Substitutions in a minibinder against Regulator of microtubule dynamics protein 1

The binder covered a mostly helical surface on Regulator of microtubule dynamics protein 1 from Didymodactylos carnosus, where an exposed tryptophan and several aliphatic side chains lay among polar and charged residues. All structures and effects on binding described here were computed, and none was tested experimentally.

Target sequence: MARINYKLSEKTRDNRLKKQLIENGFHYVEQALKSGKHNYSVHKWYAILLNAKSQFNSSEEQIQNTFEIKKHFQEAIRLNPTDAMSYYFLGIWHYEVAHLSTWKQRITKLIYGESPQSTIREALKYFILAEEIDPGFYNKNMLMLVKCYYELNAKPLAMEFAKIILEKECKTNEDQEIYNEVIQLIPKIKKLKTFKGQMG

Starting binder, 83 residues: MSKEKLEKLIKKLKKILKKLKDLLEDAYDYKKLLKKYYKEGKVSTEEVKEILKEMDEYIEETKEKAEKKEEVLKKLEKIFKKQ

This is the structural model for those sequences.
Amino acid sequence: MARINYKLSEKTRDNRLKKQLIENGFHYVEQALKSGKHNYSVHKWYAILLNAKSQFNSSEEQIQNTFEIKKHFQEAIRLNPTDAMSYYFLGIWHYEVAHLSTWKQRITKLIYGESPQSTIREALKYFILAEEIDPGFYNKNMLMLVKCYYELNAKPLAMEFAKIILEKECKTNEDQEIYNEVIQLIPKIKKLKTFKGQMG
Amino acid sequence: MSKEKLEKLIKKLKKILKKLKDLLEDAYDYKKLLKKYYKEGKVSTEEVKEILKEMDEYIEETKEKAEKKEEVLKKLEKIFKKQ
Repeated sequence: MARINYKLSEKTRDNRLKKQLIENGFHYVEQALKSGKHNYSVHKWYAILLNAKSQFNSSEEQIQNTFEIKKHFQEAIRLNPTDAMSYYFLGIWHYEVAHLSTWKQRITKLIYGESPQSTIREALKYFILAEEIDPGFYNKNMLMLVKCYYELNAKPLAMEFAKIILEKECKTNEDQEIYNEVIQLIPKIKKLKTFKGQMG
Repeated sequence: MSKEKLEKLIKKLKKILKKLKDLLEDAYDYKKLLKKYYKEGKVSTEEVKEILKEMDEYIEETKEKAEKKEEVLKKLEKIFKKQ
């Protein structure tokens, strides 16, 4: 039930219906967690839907949810260390945290005593693990590899994964959006300076 | 430019504008939260002053990006209507 509501919300352009689907999905996974605390899939979908639901919550609730989201992805991995999607989502968590603005981190620390902290290298670690577990499982995971390598100035690796994405068949609207995003990234990747070959 | 390429560009620009406006709304919410804690005496004047300066710079930069893209969108929509 939660998976179906989430997947329908991804296809919906109507924000009101999208919110309803996410809230319904979260209700189902909230109930499932009460008796399914040892089920990795329950923790995974709880975290996915809590993250989606947080987009409609107050800033205070979003901050609180951030730590809970990570906890449940970590528990999903602990319960099933071979689920590539759980590593992908934890990578997304780290990527988003690594891009928190300085003022947001400072306010979070003042109010809650701590701020979530991460780096692009930490996010990259999880996207690499996901790809190693199930190669080609999700085009978005490869897009995230391109983005992380780009941000780390790893031009050859960023171009390698970009080319792989461009050669894949686009089966869904999401695949087409990922393809288009890579097309826009390629000129930026090509402008990266190669540290090797510089004197100094 | 074809009508189809122009329509795709307009849709992309609208998505970018929505993201920029969401970022502004989020920043304003955090600003309200910080001011609430200041009124309650939970944060010092010096801490608030430094963070507000950084936030105001962020908000202004994001507003400028949104304004520039909104101007481009209006021009593209005008061209689209003429086709």

The binder's first helix ran past target S59, E60 and Q184. Together with the second helix and the connecting loop, it also covered the target stretch from T102 to I111. Each candidate was compared with the template, meaning the best design at that point. Target residues are labelled as such, and all others belong to the binder.

The first candidate carried V43→A in the loop, where valine rested against target L110. The predicted effect was positive, and this became the template. Alanine kept the contact, suggesting that a methyl group sufficed there, although the contacts did not explain the gain.

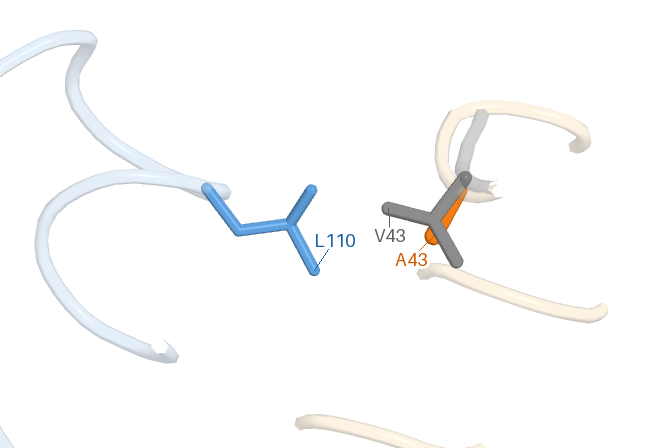
V43→A beside target L110, with the old side chain in gray, the new one in orange and target residues in blue. Each close-up shows one of several predicted models, with close polar atoms joined by dashes; a bond that most other predictions lack is treated as absent in the text.

K8→I and K12→F followed in the first helix. K8 had no stable partner, while K12 lay against target Q184 and hydrogen-bonded to it. The pair ranked higher and was carried forward. I8 reached target N180, and F12 stayed against target Q184 without the hydrogen bond. Nonpolar side chains may have covered this patch better than flexible lysines, but their separate contributions were unresolved.

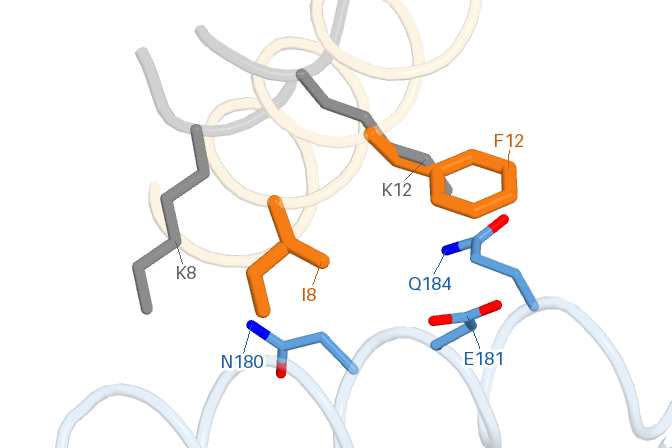
K8→I and K12→F with target N180, E181 and Q184.

The next candidate combined A27→L, Y30→I and E47→I. A27 touched target W103, Y30 lay among target S59, I63, W103, K104 and I107, and E47 only grazed target L110. It was predicted to bind far worse and was dropped. No reliable binding arrangement emerged. Loss of the central ring or crowding by L27 could each have been responsible.

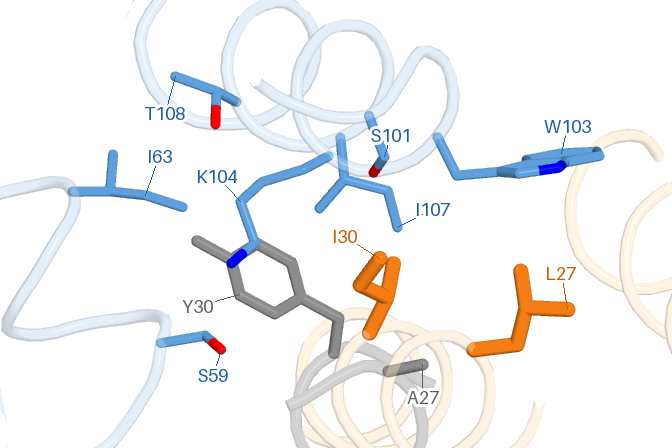
Y30→I and A27→L near target I63, W103, K104 and I107.

A43→V, K53→D and Y58→W were tried together. A43 contacted target L110, K53 had no lasting contact, and Y58 lay against target S101 and W103. The set was predicted to be neutral, so the template stood. V43 still met target L110, D53 found no partner, and W58 touched only target W103. Restoring valine may have masked a benefit elsewhere.

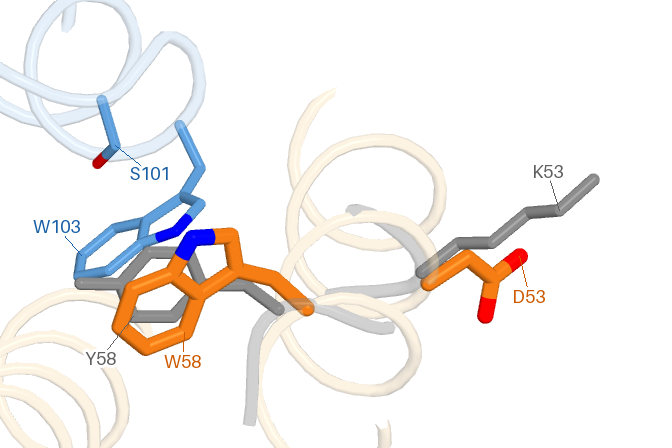
Y58→W and K53→D with target S101 and W103.

F12→W, L33→N and Y37→W replaced residues that touched target Q184, target E60 and I111, and target I111, respectively. The candidate came out level in the prediction and was not kept. W12 added target E181, and W37 spread over target E60, I107 and I111. N33 and the unchanged D29 hydrogen-bonded to target S59. These gains may have merely offset the lost leucine packing.

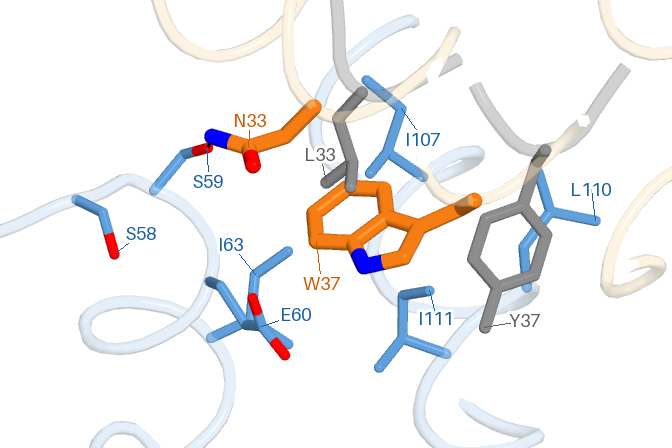
Y37→W and L33→N near target S59, E60, I107 and I111.

Another candidate carried L33→E, K36→G and K42→R. L33 sat against target E60 and I111, while K36 and K42 brushed target E60 and L110, respectively. The predicted effect was negative, and the template was retained. E33 touched only target S59, G36 had no stable contact, and R42 remained marginal. Placing an acid near target E60 while removing a lysine probably created repulsion, and glycine may also have weakened the helix.

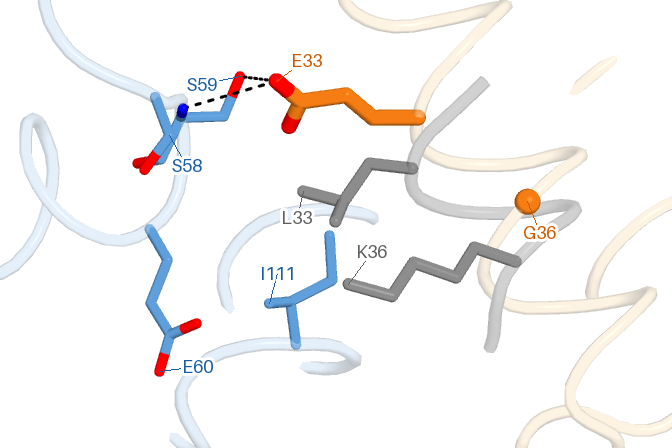
L33→E and K36→G near target S59, E60 and I111.

L9→K and E50→D were then combined with Y58→W. L9 hardly reached target Q184, E50 formed a salt bridge with target R106, and Y58 contacted target S101 and W103. This candidate came out ahead in the prediction and became the template. K9 stayed peripheral, D50 kept the bridge, and W58 held both contacts. The unchanged E54 now lay against target W103 and hydrogen-bonded to its backbone. A closer fit there was a plausible cause, but W58 had also appeared in a neutral candidate and could not be credited alone.

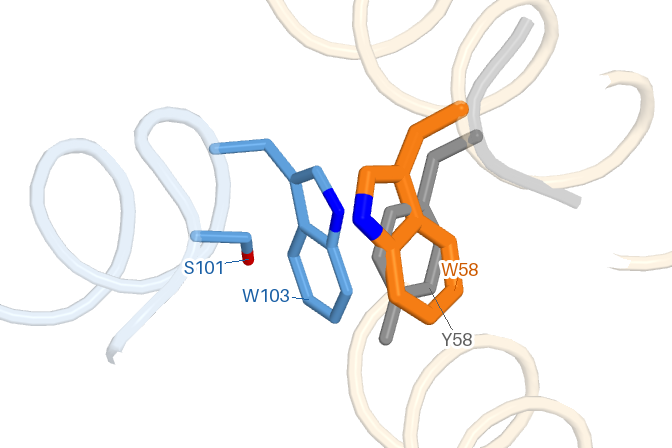
Y58→W with target S101 and W103.

E54→D shortened a residue in the second helix that touched target T102 and W103, bonded to the latter's backbone, and paired with target R106. The ranking was essentially unchanged, and E54 stayed. Aspartate kept only the interactions with target W103, suggesting that the others added little in this setting.

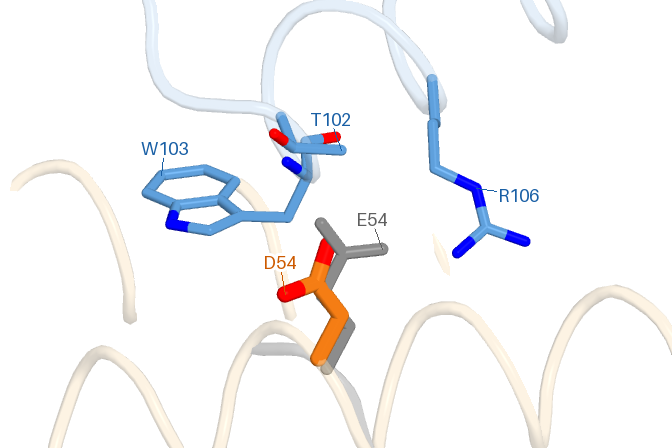
E54→D with target T102, W103 and R106.

D26→N removed the charge from a residue that formed a salt bridge with target K104. It was predicted to be neutral and was not adopted. Asparagine hydrogen-bonded to target Q62 and K104, which apparently compensated for the ion pair.

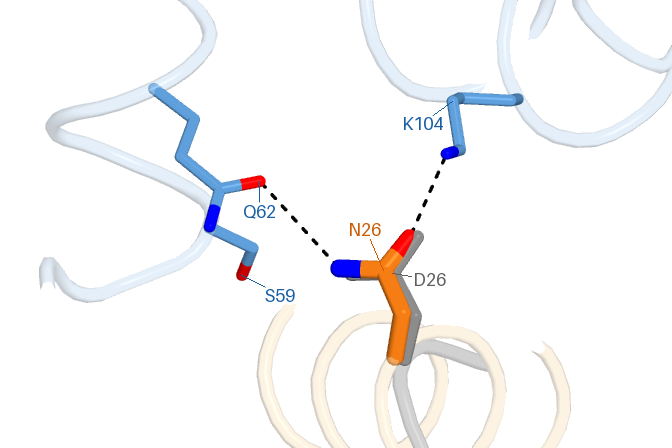
D26→N with target S59, Q62 and K104.

K36→R altered a lysine at the margin of target E60. Predicted binding was about the same, leaving the template in place. Arginine formed a salt bridge with target E60, but ion pairs at an exposed edge often yield little because water competes for both charges.

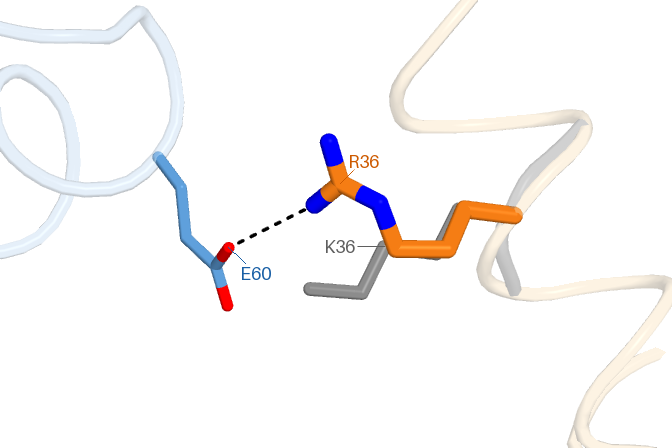
K36→R with target E60.

K11→H, Y30→F and M55→Q came next. K11 had no steady partner, Y30 occupied its site among target S59, I63, W103, K104 and I107, and M55 touched target W103 and I107. The combination was predicted to be beneficial, and all three were carried forward. H11 hydrogen-bonded to target E177, F30 preserved the tyrosine's contacts, and Q55 retained only target W103. F12 also gained target E177 and N180, and D26 bonded to target S59. Better seating of the first helix may have accounted for the gain.

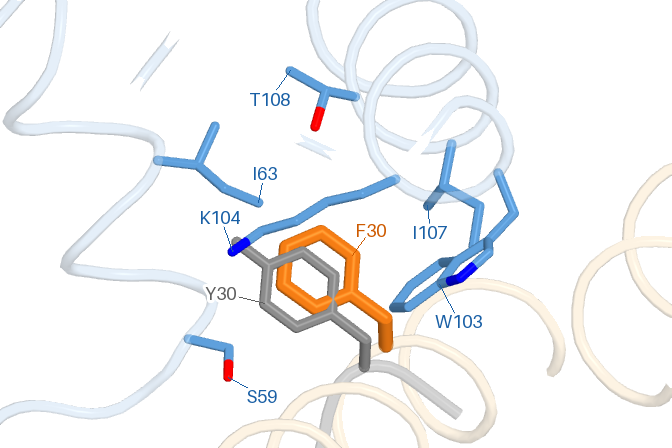
Y30→F among target S59, I63, W103, K104 and I107.

D26→N and E54→D were revisited with Q55→M. D26 engaged target S59 and K104, E54 engaged target T102, W103 and R106, and Q55 touched target W103. The candidate ranked alongside the template and was set aside. N26 bonded to target Q62 and K104, D54 lost the hydrogen bond to target T102, and M55 regained target I107. L33 gained target S59, while Y37 lost target L110. The exchanges appeared to balance, giving no sign that glutamine was needed at position 55.

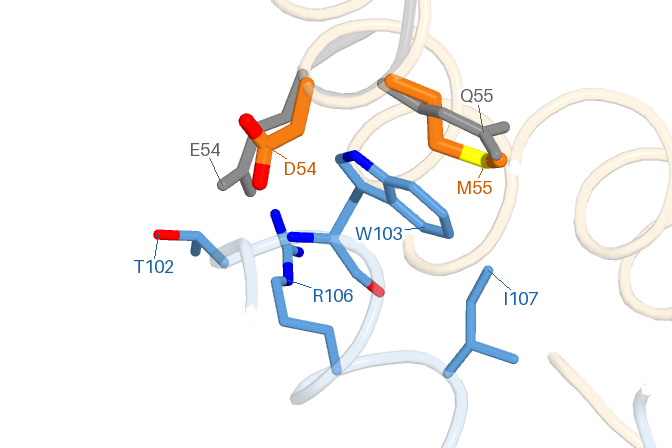
E54→D and Q55→M with target T102, W103, R106 and I107.

K36→R was also paired with E54→D. K36 now lacked a stable contact, and E54 still met target T102, W103 and R106. The predicted effect was negligible, and neither was kept. R36 again bridged to target E60, while D54 held target W103 and R106 but lost target T102. This agreed with the neutral result for each substitution alone.

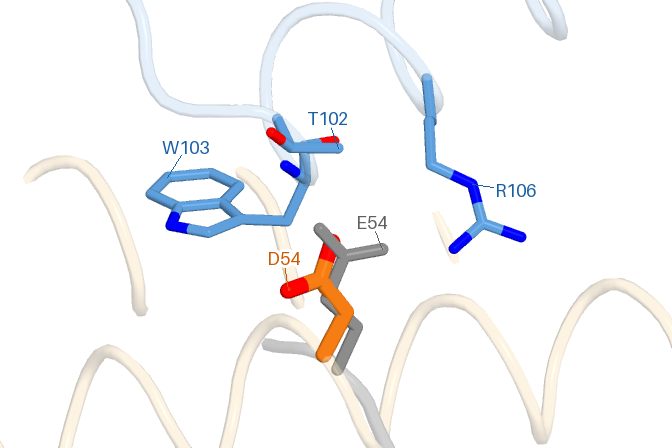
E54→D with target T102, W103 and R106.

K68→R changed a second-helix residue with no lasting target contact. It ranked neither higher nor lower, and lysine was retained. Arginine also found no partner, as expected for a conservative change away from the interface.

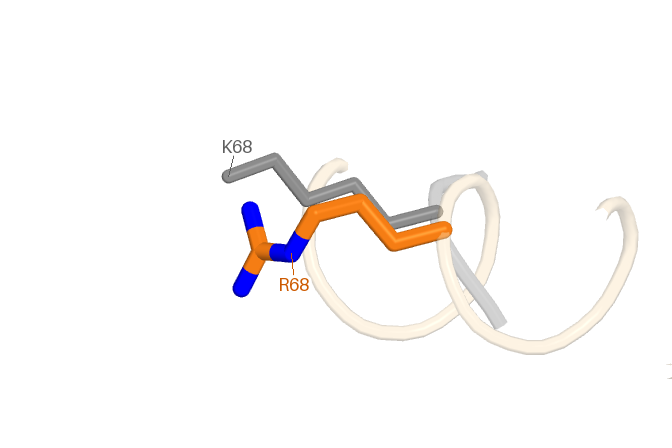
K68→R, with no target residue close enough to be drawn.

F12→H, L34→F and W58→Y were introduced together. F12 covered target E177, N180, E181 and Q184, L34 touched target I107, and W58 lay against target S101 and W103. The candidate fell far behind in the prediction and was discarded. H12 kept only target Q184, F34 added target L110, Y58 preserved both contacts, and Q55 gained target I107. Reduced coverage by the smaller, more polar histidine was one possible cause. Crowding by F34 and the smaller ring at 58 were others.

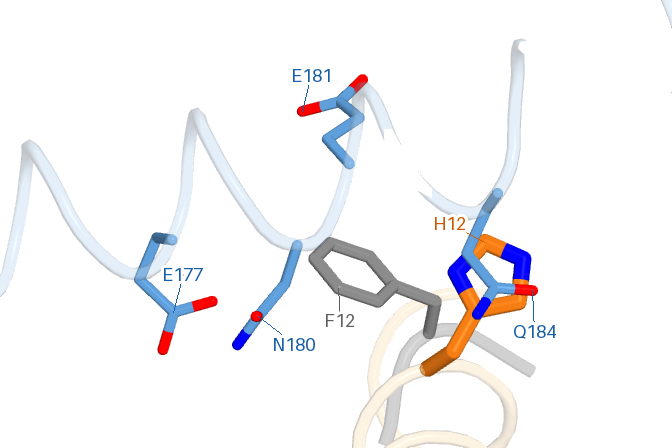
F12→H with target E177, N180, E181 and Q184.

A further candidate carried D26→N, F30→A and E47→L. D26 bonded to target S59 and K104, F30 filled the site around target I63, W103 and I107, and E47 skimmed target L110. It was predicted to be strongly deleterious and was rejected. The binder could not be placed on the target with confidence. Because N26 had been tolerated, suspicion fell on the missing ring, although both candidates lacking it also had a hydrophobic residue at 47.

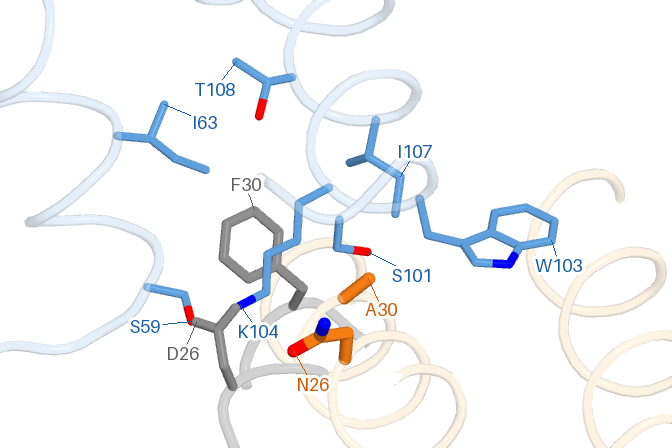
F30→A and D26→N near target S59, I63, W103, K104 and I107.

I8→L, D29→E and F30→Y were tested as a set. I8 touched target N180 and Q184, D29 hydrogen-bonded to target S59, and F30 held the central site. The candidate was predicted to bind about equally well and was not adopted. L8 kept only target N180, E29 made just a glancing contact with target S59, and D26 lost its bond to that serine. Y30 reproduced the phenylalanine's contacts, suggesting that either ring suited the site.

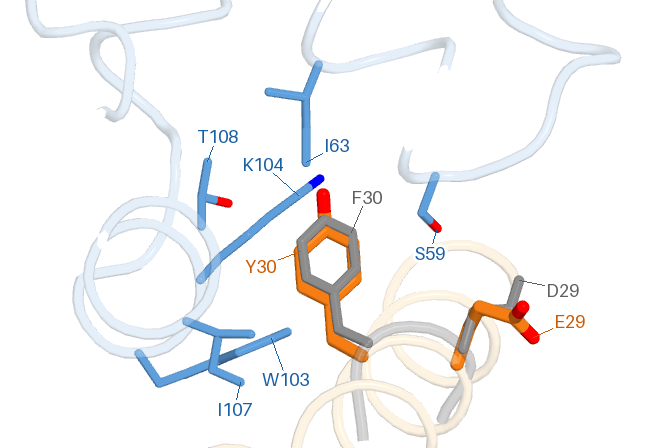
F30→Y and D29→E near target S59, I63, W103, K104 and I107.

The best design overall was the template carrying K8→I, L9→K, K11→H, K12→F, Y30→F, V43→A, E50→D, M55→Q and Y58→W. It was predicted to bind far better than the starting design, and its interface was modelled with confidence.

Final binder: MSKEKLEIKIHFLKKILKKLKDLLEDAYDFKKLLKKYYKEGKASTEEVKDILKEQDEWIEETKEKAEKKEEVLKKLEKIFKKQ

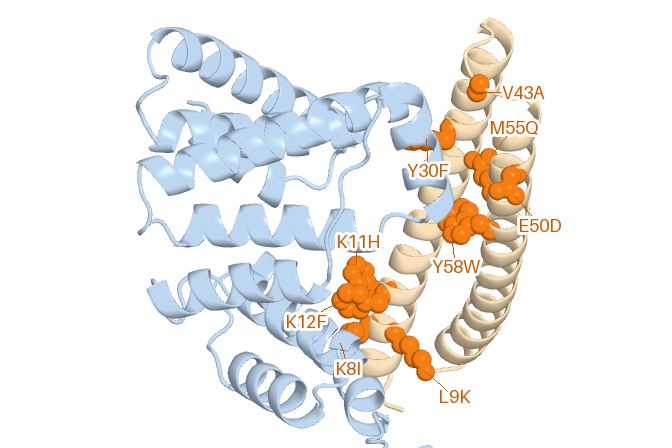
The final complex, with the target in pale blue, the binder in pale orange and side chains differing from the start as orange spheres.

The predictions favored a hydrophobic core around target W103 and I107, with phenylalanine or tyrosine at binder position 30, flanked by A27, L34, I51 and W58. L33, Y37 and a small residue at 43 extended this cover over target L110 and I111. At the patch from target E177 to Q184, they favored an aliphatic residue at 8, a large aromatic at 12 and a hydrogen-bonding residue at 11. Around the rim, acids at 50 and 54 complemented target R106, and either aspartate or asparagine at 26 suited target K104, while an extra salt bridge from 36 brought no predicted gain.

The predictions argued against losing the ring at 30 or enlarging A27, against an acid at 33 with glycine at 36, and against histidine at 12 with a bulkier residue at 34. Hydrophobic residues at 47 also remained suspect. Each of these cautions came from combined substitutions, so the individual causes were inferred.